# Mutating an antibody Fv against a Rhizobiaceae DUF982 protein

The target, a DUF982 domain-containing protein from Rhizobiaceae: MRNTSWEKPVHVTFGHLGTEYVKSPFEALALLTDRWPDMRGPEFVRARSACRAALDGRKSPEEARQQFEQAVSEARLYTH

The starting antibody Fv: VH: QVQLQQSGPRLVRPSQTLSLTCAISGDTSGSKFYIWSWIRQSPSRGLEWLGKTKILSPPNNKYAVSVESRITVNPDTSRNQFTLQLNSVTPEDTALYYCARKLIDGDSMTGFDYWGQGTLVTVSS VL: QSALTQPASVSGSPGQSITISCTGTSSDIGAGSYVHWYQQHPDKAPKVLLYENSKRASGVSSRFSGSKSGNTASLTISGLQAEDQADYHCQSQAKGFVTVFGGGTKLTVL

Structure prediction before any mutation:
Amino acid sequence: MRNTSWEKPVHVTFGHLGTEYVKSPFEALALLTDRWPDMRGPEFVRARSACRAALDGRKSPEEARQQFEQAVSEARLYTH
Amino acid sequence: QVQLQQSGPRLVRPSQTLSLTCAISGDTSGSKFYIWSWIRQSPSRGLEWLGKTKILSPPNNKYAVSVESRITVNPDTSRNQFTLQLNSVTPEDTALYYCARKLIDGDSMTGFDYWGQGTLVTVSS
Amino acid sequence: QSALTQPASVSGSPGQSITISCTGTSSDIGAGSYVHWYQQHPDKAPKVLLYENSKRASGVSSRFSGSKSGNTASLTISGLQAEDQADYHCQSQAKGFVTVFGGGTKLTVL
Repeated sequence: MRNTSWEKPVHVTFGHLGTEYVKSPFEALALLTDRWPDMRGPEFVRARSACRAALDGRKSPEEARQQFEQAVSEARLYTH
Repeated sequence: QVQLQQSGPRLVRPSQTLSLTCAISGDTSGSKFYIWSWIRQSPSRGLEWLGKTKILSPPNNKYAVSVESRITVNPDTSRNQFTLQLNSVTPEDTALYYCARKLIDGDSMTGFDYWGQGTLVTVSS
Repeated sequence: QSALTQPASVSGSPGQSITISCTGTSSDIGAGSYVHWYQQHPDKAPKVLLYENSKRASGVSSRFSGSKSGNTASLTISGLQAEDQADYHCQSQAKGFVTVFGGGTKLTVL
């Protein structure tokens, strides 16, 4: 199983607390597991599944990246 | 069933390198979502996370800032084990050292669910 | 990285309820990071008790409950029993994918 890095990291901002630069499906899954807002919507669930699938080789890393971006948007963890 | 067995010296002199090994047995789950960590414990600092690795390639290592200049955690997939090396030790590194496992699949029980037996390492002249 | 703050000790009598606090900062608990709790009896490794703030690990009694608000998580033990006498540790994640632990709380059952 592979932990392939994304060419373009996903920026995740926790309010005024600064930005995490998430570089892979593995790091994304770690954030979804340990450091996510308590409200878990449908994009959270899809991102979790996509990141697991990428680690299994069932989805491309970029497919997981795009789905993770949608979860970040759902949780409003970005800057303007 | 899942067991983490630690090995390594119990006495290390100041300025030397502390080396510990954690061997993993009984884990047949296809555990691609596990993080393997070293954690130490002392009366003055309580539990202190030192660093982590992923056993599978490529590893994704992270270390605590307090030790990042001196620490290496190495996976050994061929022997299903991982190691801790802590360089340039001082008496402040005297502690009970644990290896531990954590699941990050985002859906199952999380936290450090299996721990090694602990190795008390004394750093002394 | 800042350690999470716990009281050094708490005590209670059998049958009572006690609460152990775990206070972090805006860079860990306050940033939405989950809190996990571990029970540690003497001469043994810690054992996961609660995960994701309030979920009980397999086999853990419903007497153990947890909550989180703002920068603070709490572990509550109701119906205190002698075997609950142990050290309790909280754990969370901080910025940079770093794990942080609390200093630990020694629970004495009188």

Residues are numbered sequentially along each chain, not by an antibody scheme. All structures and outcomes here are computed rather than measured.

The site centres on a helical stretch of the target, from Phe26 to Asp34. Heavy-chain Ile104 and light-chain Phe97 rest against it, and heavy-chain Lys102 forms a salt bridge with target Asp34. The heavy chain also reaches the target's helical Arg48, Arg52, Leu55 and Asp56, while CDR-H2 lies beside the target's N-terminal loop. Each step is compared with the baseline, the best design so far.

## Step 1: Heavy-chain Lys32Met + Leu56Lys + light-chain Gly96Arg

With these mutations the modelled interface deteriorates. Heavy-chain Met32 lacks the charge that pairs lysine with target Asp56, which may contribute. The variant cannot be placed reliably, however, so its contacts are unknown and no single mutation can be blamed.

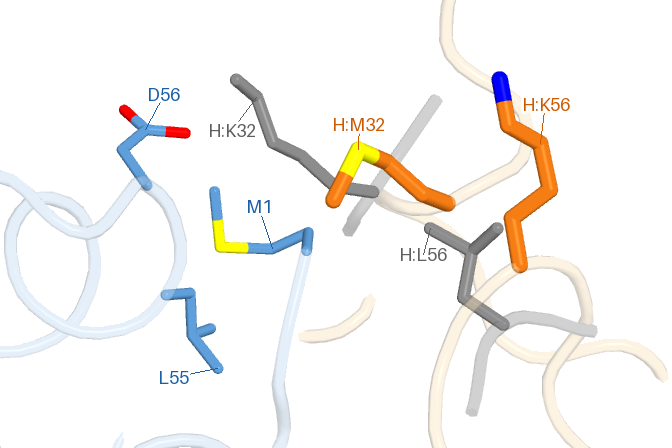
Heavy-chain Lys32Met + Leu56Lys overlaid on the earlier pose, with old side chains gray, new ones orange and target Met1, Leu55 and Asp56 blue. In every panel, a dashed line is a polar contact in that particular model; the description keeps to bonds found in a majority of the models.

## Step 2: Light-chain Gln93Arg

Light-chain Gln93Arg is predicted to be damaging. The glutamine lies against target Asp34, where a positive charge might seem welcome, yet no dependable pose emerges. Arginine may be too long for a spot where heavy-chain Lys102 already pairs with the aspartate.

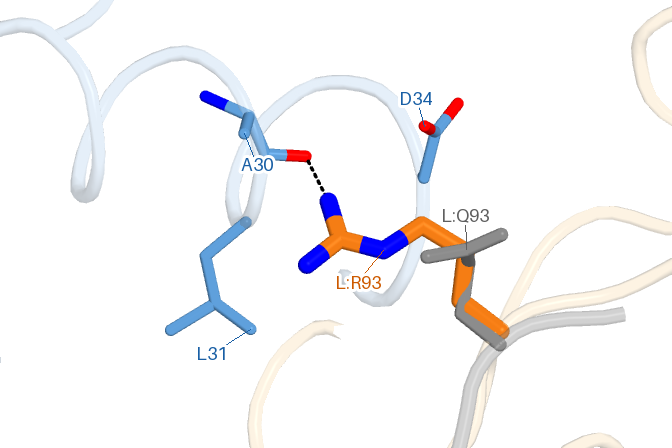
Light-chain Gln93Arg beside target Ala30, Leu31 and Asp34.

## Step 3: Heavy-chain Lys54Asn

With heavy-chain Lys54Asn, predicted affinity increases greatly. Both side chains contact target Phe26, so the gains appear further along CDR-H2. Heavy-chain Leu56 now meets target Met1, and the backbones of heavy-chain Ser57 and Pro58 hydrogen-bond to target Met1 and Asn3, respectively. The shorter, neutral residue probably lets the loop settle against the target's N-terminus. This variant becomes the baseline.

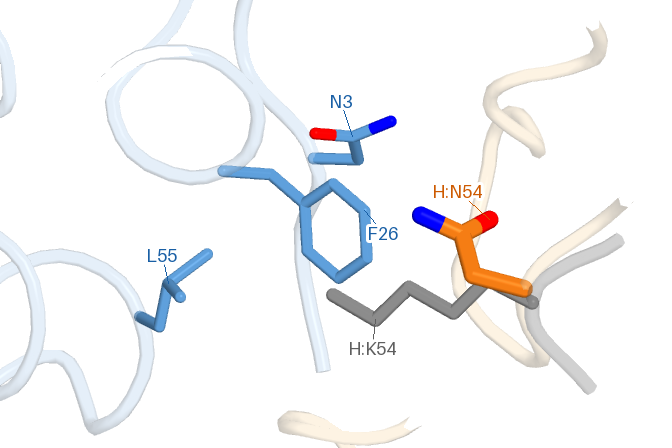
Heavy-chain Lys54Asn with target Asn3, Phe26 and Leu55.

## Step 4: Heavy-chain Pro59Trp

Heavy-chain Pro59Trp is predicted to destabilize the complex severely. Proline only grazes target Asn3, and tryptophan adds little, but the backbone hydrogen bonds from heavy-chain Ser57 and Pro58 disappear. Proline's rigid ring may hold these neighbours in position.

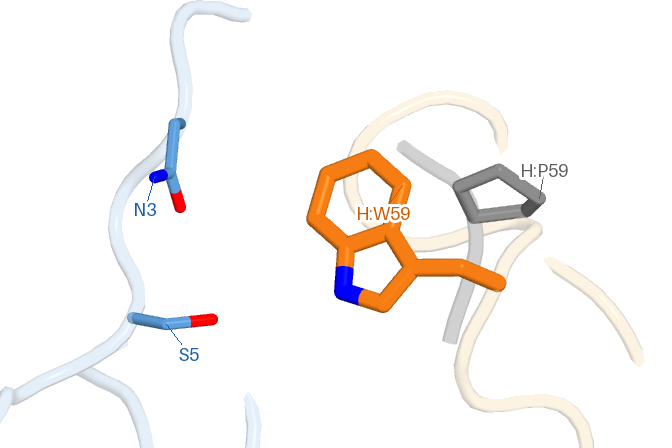
Heavy-chain Pro59Trp near target Asn3 and Ser5.

## Step 5: Light-chain Phe97Val

The mutation light-chain Phe97Val is predicted to be highly damaging. The phenyl ring spans target Glu27, Ala30 and Leu31, whereas the valine variant has no reliable placement. Valine is also hydrophobic, but presumably too short to cover this patch.

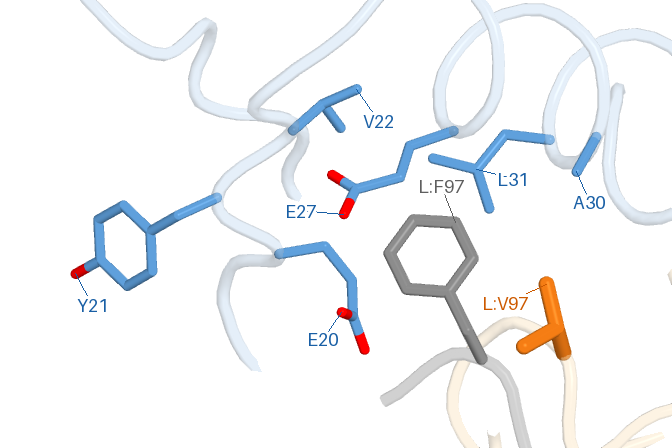
Light-chain Phe97Val with target residues including Glu27, Ala30 and Leu31.

## Step 6: Heavy-chain Ile104Leu + light-chain Ser26Asn + Tyr34His

This combination is predicted to be tolerated, without displacing the baseline. Heavy-chain Leu104 covers much the same surface as isoleucine, adding target Thr33, and light-chain Asn26 still meets target Leu17. Light-chain His34 keeps the backbone bond to target Asp34 but gives up Thr33 and Arg40, while heavy-chain Gly106 loses its bond to target Thr33. The retained contacts apparently suffice.

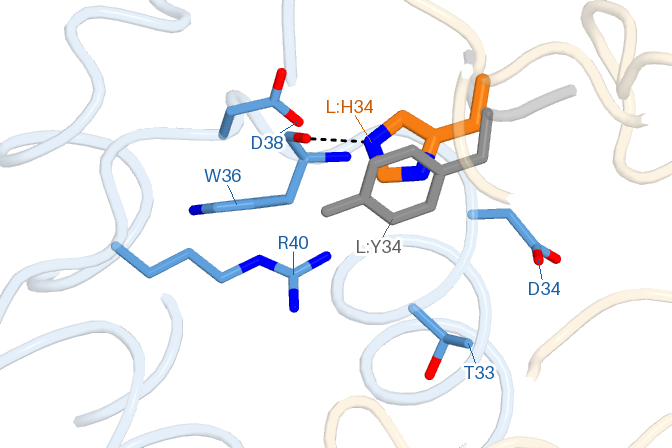
Light-chain Tyr34His with target residues including Thr33, Asp34 and Arg40.

## Step 7: Heavy-chain Pro59Asp

After heavy-chain Pro59Asp, predicted affinity decreases. Aspartate finds no lasting partner. Heavy-chain Ser57 loses its backbone pairing with target Met1 and Asn3, although it gains a different hydrogen bond to Asn3. Two very different replacements thus disturb the same pairing, suggesting that proline shapes the loop.

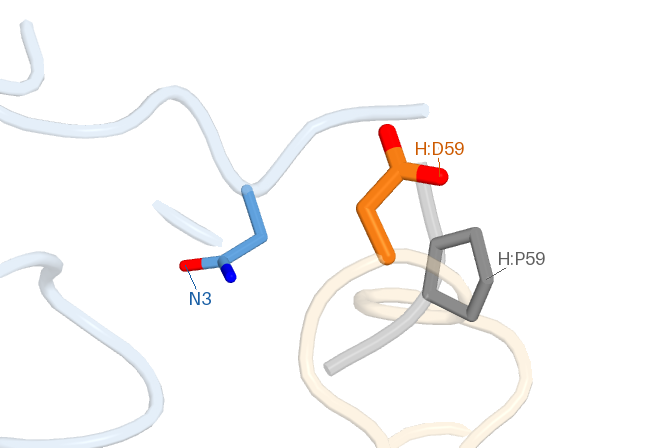
Heavy-chain Pro59Asp near target Asn3.

## Step 8: Light-chain Phe97Arg

With light-chain Phe97Arg, the modelled interface deteriorates sharply. Arginine could in principle pair with target Glu27, but no trustworthy pose results. Its charge is probably a poor substitute for a ring over the target's nonpolar Ala30 and Leu31.

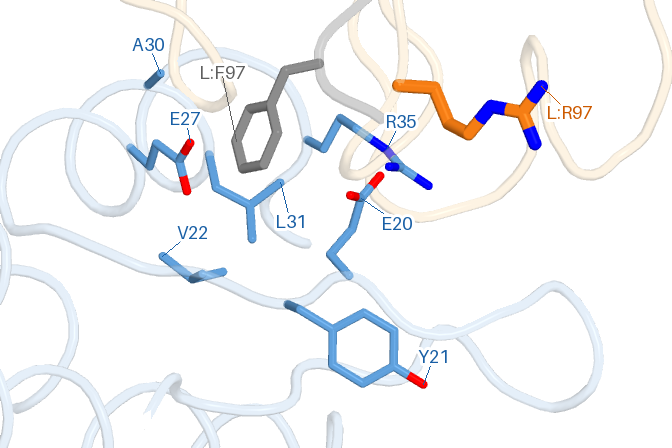
Light-chain Phe97Arg overlaid on the earlier pose, with target residues including Glu27, Ala30 and Leu31.

## Step 9: Light-chain Phe97His

Light-chain Phe97His is predicted to destabilize the complex strongly. The antibody adopts a different pose, in which histidine makes no persistent target contact. A smaller, polar ring seems insufficient: the position appears to need both size and hydrophobicity.

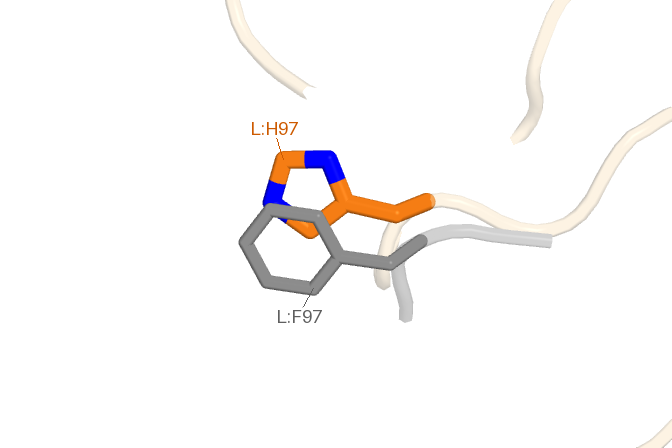
Light-chain Phe97His with the old binder overlaid on the new pose and no target residue close enough to draw.

## Step 10: Heavy-chain Ser57Thr

Heavy-chain Ser57Thr leaves predicted affinity essentially unchanged, and the baseline stays. Either residue bonds through its backbone to that of target Met1 and Asn3, which probably explains why an extra methyl group matters little.

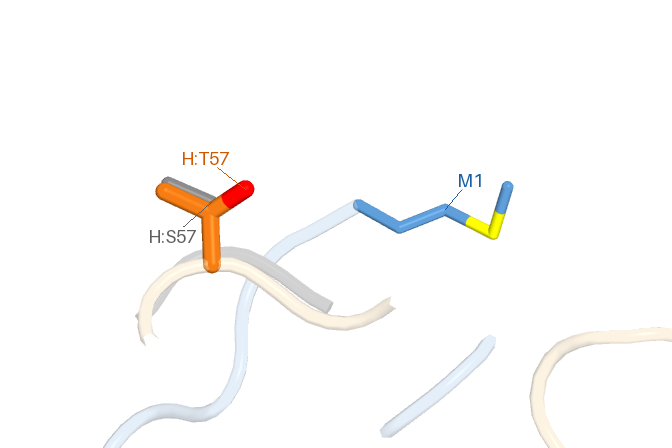
Heavy-chain Ser57Thr beside target Met1.

## Step 11: Heavy-chain Phe33Asp

Heavy-chain Phe33Asp is predicted to be damaging. Phenylalanine lies against target Leu29, Arg52 and Leu55, which aspartate hardly reaches. Any attraction to the arginine apparently fails to repay the lost hydrophobic packing.

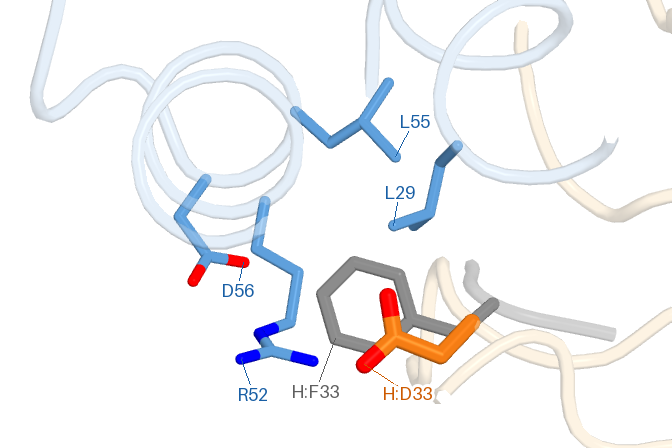
Heavy-chain Phe33Asp with target Leu29, Arg52, Leu55 and Asp56.

## Step 12: Heavy-chain Lys32Gln + Pro58Leu + light-chain Gln93Tyr

When these mutations are combined, predicted affinity decreases. Heavy-chain Gln32 reduces the salt bridge with target Asp56 to a hydrogen bond. Heavy-chain Leu58 loses proline's hold on target Asn3, and the backbone pairing of heavy-chain Ser57 goes too. Light-chain Tyr93 adds contact with target Arg35, seemingly too little to compensate.

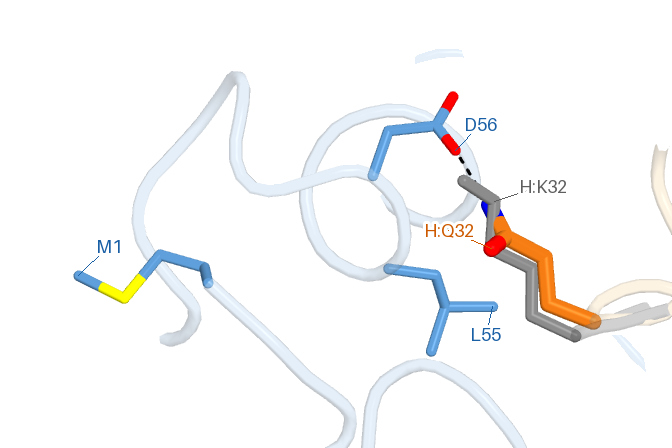
Heavy-chain Lys32Gln with target Met1, Leu55 and Asp56.

## Step 13: Heavy-chain Ile55Phe + Asp105Gly + light-chain Lys95Gly

This set is predicted to be advantageous and becomes the baseline. Heavy-chain position 105 exchanges a salt bridge with target Arg52 for backbone hydrogen bonds to target Thr33 and Arg52, perhaps because glycine lets CDR-H3 bend more freely. Heavy-chain Gly106 loses its own bond to target Thr33. The other mutated positions only skim the target before and after, but their share of the gain cannot be separated.

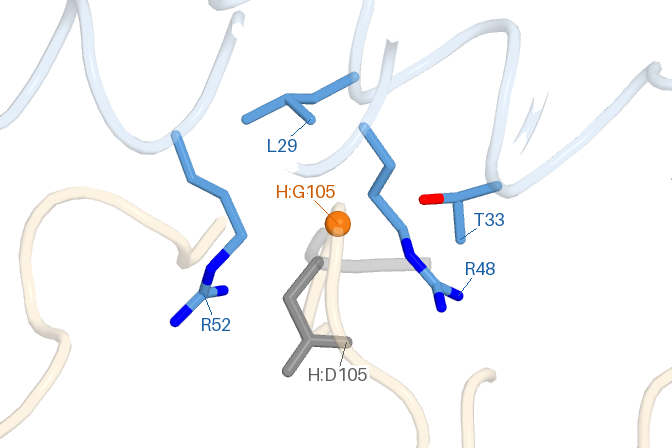
Heavy-chain Asp105Gly with target Leu29, Thr33, Arg48 and Arg52.

## Step 14: Heavy-chain Tyr34Ala + Ser57Trp + light-chain Tyr34Asn

Together these mutations are predicted to stabilize the complex, and all are carried forward. Heavy-chain Trp57 lies across target Met1, Arg2 and Asn3, and the backbone pairing shifts to target Thr4. Nearby, heavy-chain Asn60 gains contact with target Glu27. Light-chain Asn34 gives up target Arg40 but hydrogen-bonds to the backbone of target Thr33 and keeps the bond to target Asp34. Heavy-chain position 34 remains marginal. The broad indole may supply useful packing, though no variant isolates it.

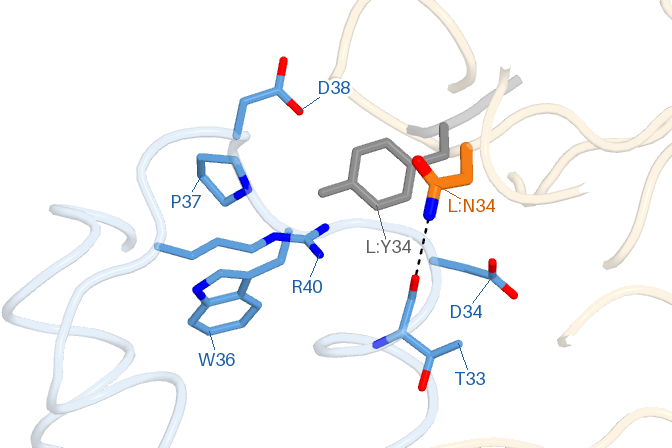
Light-chain Tyr34Asn with target residues including Thr33, Asp34 and Arg40.

## Step 15: Heavy-chain Phe33Lys + Leu56Lys + light-chain Gln93Trp

Here the modelled interface deteriorates greatly. Heavy-chain Lys33 gains a salt bridge with target Asp56, and light-chain Trp93 extends to target Ala30 and Leu31. However, heavy-chain position 33 no longer packs against target Arg52 and Leu55, nor heavy-chain position 56 against target Phe26. Heavy-chain Gly105 and Thr110 also lose contacts with target Thr33. The new interactions seem worth less than those displaced.

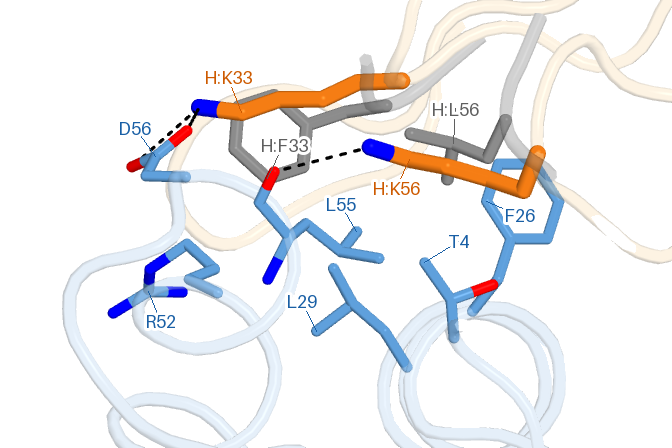
Heavy-chain Phe33Lys + Leu56Lys with target residues including Phe26, Arg52, Leu55 and Asp56.

## Step 16: Heavy-chain Asp107Asn + Thr110Ser + light-chain Ser27Val

These mutations are predicted to destabilize the complex. Neutral heavy-chain Asn107 loses the salt bridge with target Arg48, and heavy-chain Ser110, lacking threonine's methyl, scarcely reaches target Thr33. Light-chain Val27 gains a backbone bond to target Arg35, but heavy-chain Trp57 loses part of its hold on the target's N-terminus. Any of these losses could contribute.

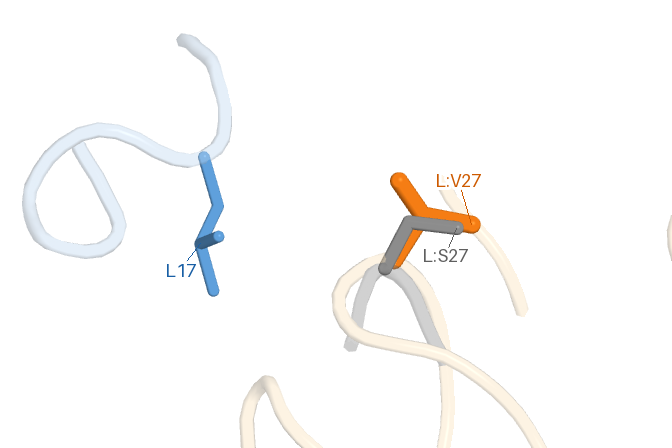
Light-chain Ser27Val beside target Leu17.

## Step 17: Heavy-chain Asn54Arg + light-chain Ser27Pro + Gly96Lys

With this combination, predicted affinity decreases steeply. Light-chain Lys96 trades a backbone bond to target Glu20 for a bond to target Tyr21 and a salt bridge with target Glu27, while light-chain Pro27 meets target Leu17. Heavy-chain Arg54 keeps contact with target Phe26, but heavy-chain Trp57 comes away from target Met1 and Asn3. The long arginine may unsettle CDR-H2, as lysine seems to.

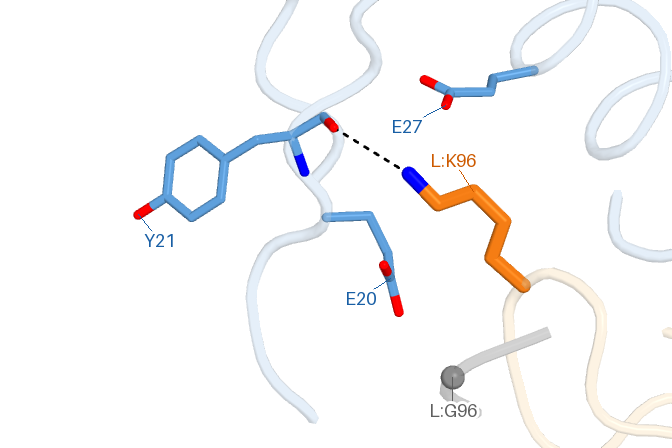
Light-chain Gly96Lys with target Glu20, Tyr21 and Glu27, the old binder overlaid on the new pose.

## Step 18: Heavy-chain Asn54Tyr + Pro58Asp + light-chain Ser27Lys

This set is predicted to be severely damaging. Heavy-chain Tyr54 still touches target Phe26, and light-chain Lys27 reaches target Leu17. Yet heavy-chain Asp58 loses proline's contact with target Ser5, and heavy-chain Trp57 no longer bonds to target Thr4. Either heavy-chain mutation could distort the loop.

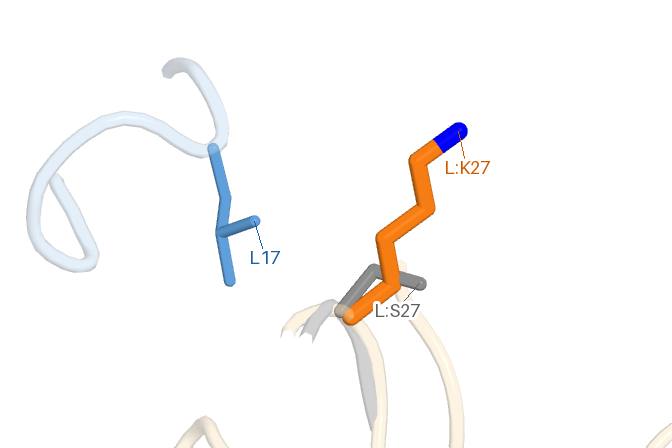
Light-chain Ser27Lys beside target Leu17.

## What the target wants from a binder

The best design is that of step 14, whose modelled interface improves greatly on the start. It carries heavy-chain Tyr34Ala + Lys54Asn + Ile55Phe + Ser57Trp + Asp105Gly and light-chain Tyr34Asn + Lys95Gly.

Its sequence: VH: QVQLQQSGPRLVRPSQTLSLTCAISGDTSGSKFAIWSWIRQSPSRGLEWLGKTNFLWPPNNKYAVSVESRITVNPDTSRNQFTLQLNSVTPEDTALYYCARKLIGGDSMTGFDYWGQGTLVTVSS VL: QSALTQPASVSGSPGQSITISCTGTSSDIGAGSNVHWYQQHPDKAPKVLLYENSKRASGVSSRFSGSKSGNTASLTISGLQAEDQADYHCQSQAGGFVTVFGGGTKLTVL

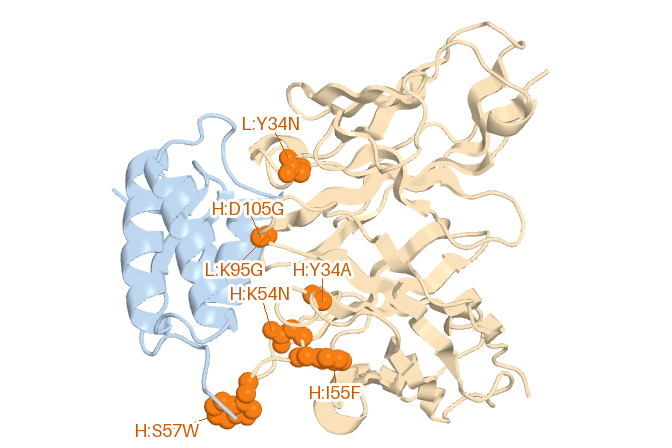
The whole final complex, with the target pale blue, the binder pale orange and side chains that differ from the start as orange spheres.

The predictions favor hydrophobic cover for the target's helices: light-chain Phe97 over target Glu27, Ala30 and Leu31, heavy-chain Phe33 against target Arg52 and Leu55, and isoleucine or leucine at heavy-chain 104. Around these, the best design keeps heavy-chain Lys32, Lys102 and Asp107 paired with target Asp56, Asp34 and Arg48, respectively, although none is tested alone.

They also favor loops that can hydrogen-bond through their backbones. Compact heavy-chain Asn54 and rigid Pro59 have the clearest support, while heavy-chain Trp57 and Gly105 and light-chain Asn34 are favored only within combinations.

The changes to avoid, by these predictions, are small or polar replacements for either phenylalanine, long side chains at heavy-chain 54 and loss of the CDR-H2 prolines. Every variant with a larger residue at light-chain 93 also fares worse. A new salt bridge appears to be a poor bargain when existing packing or backbone pairing is lost alongside it.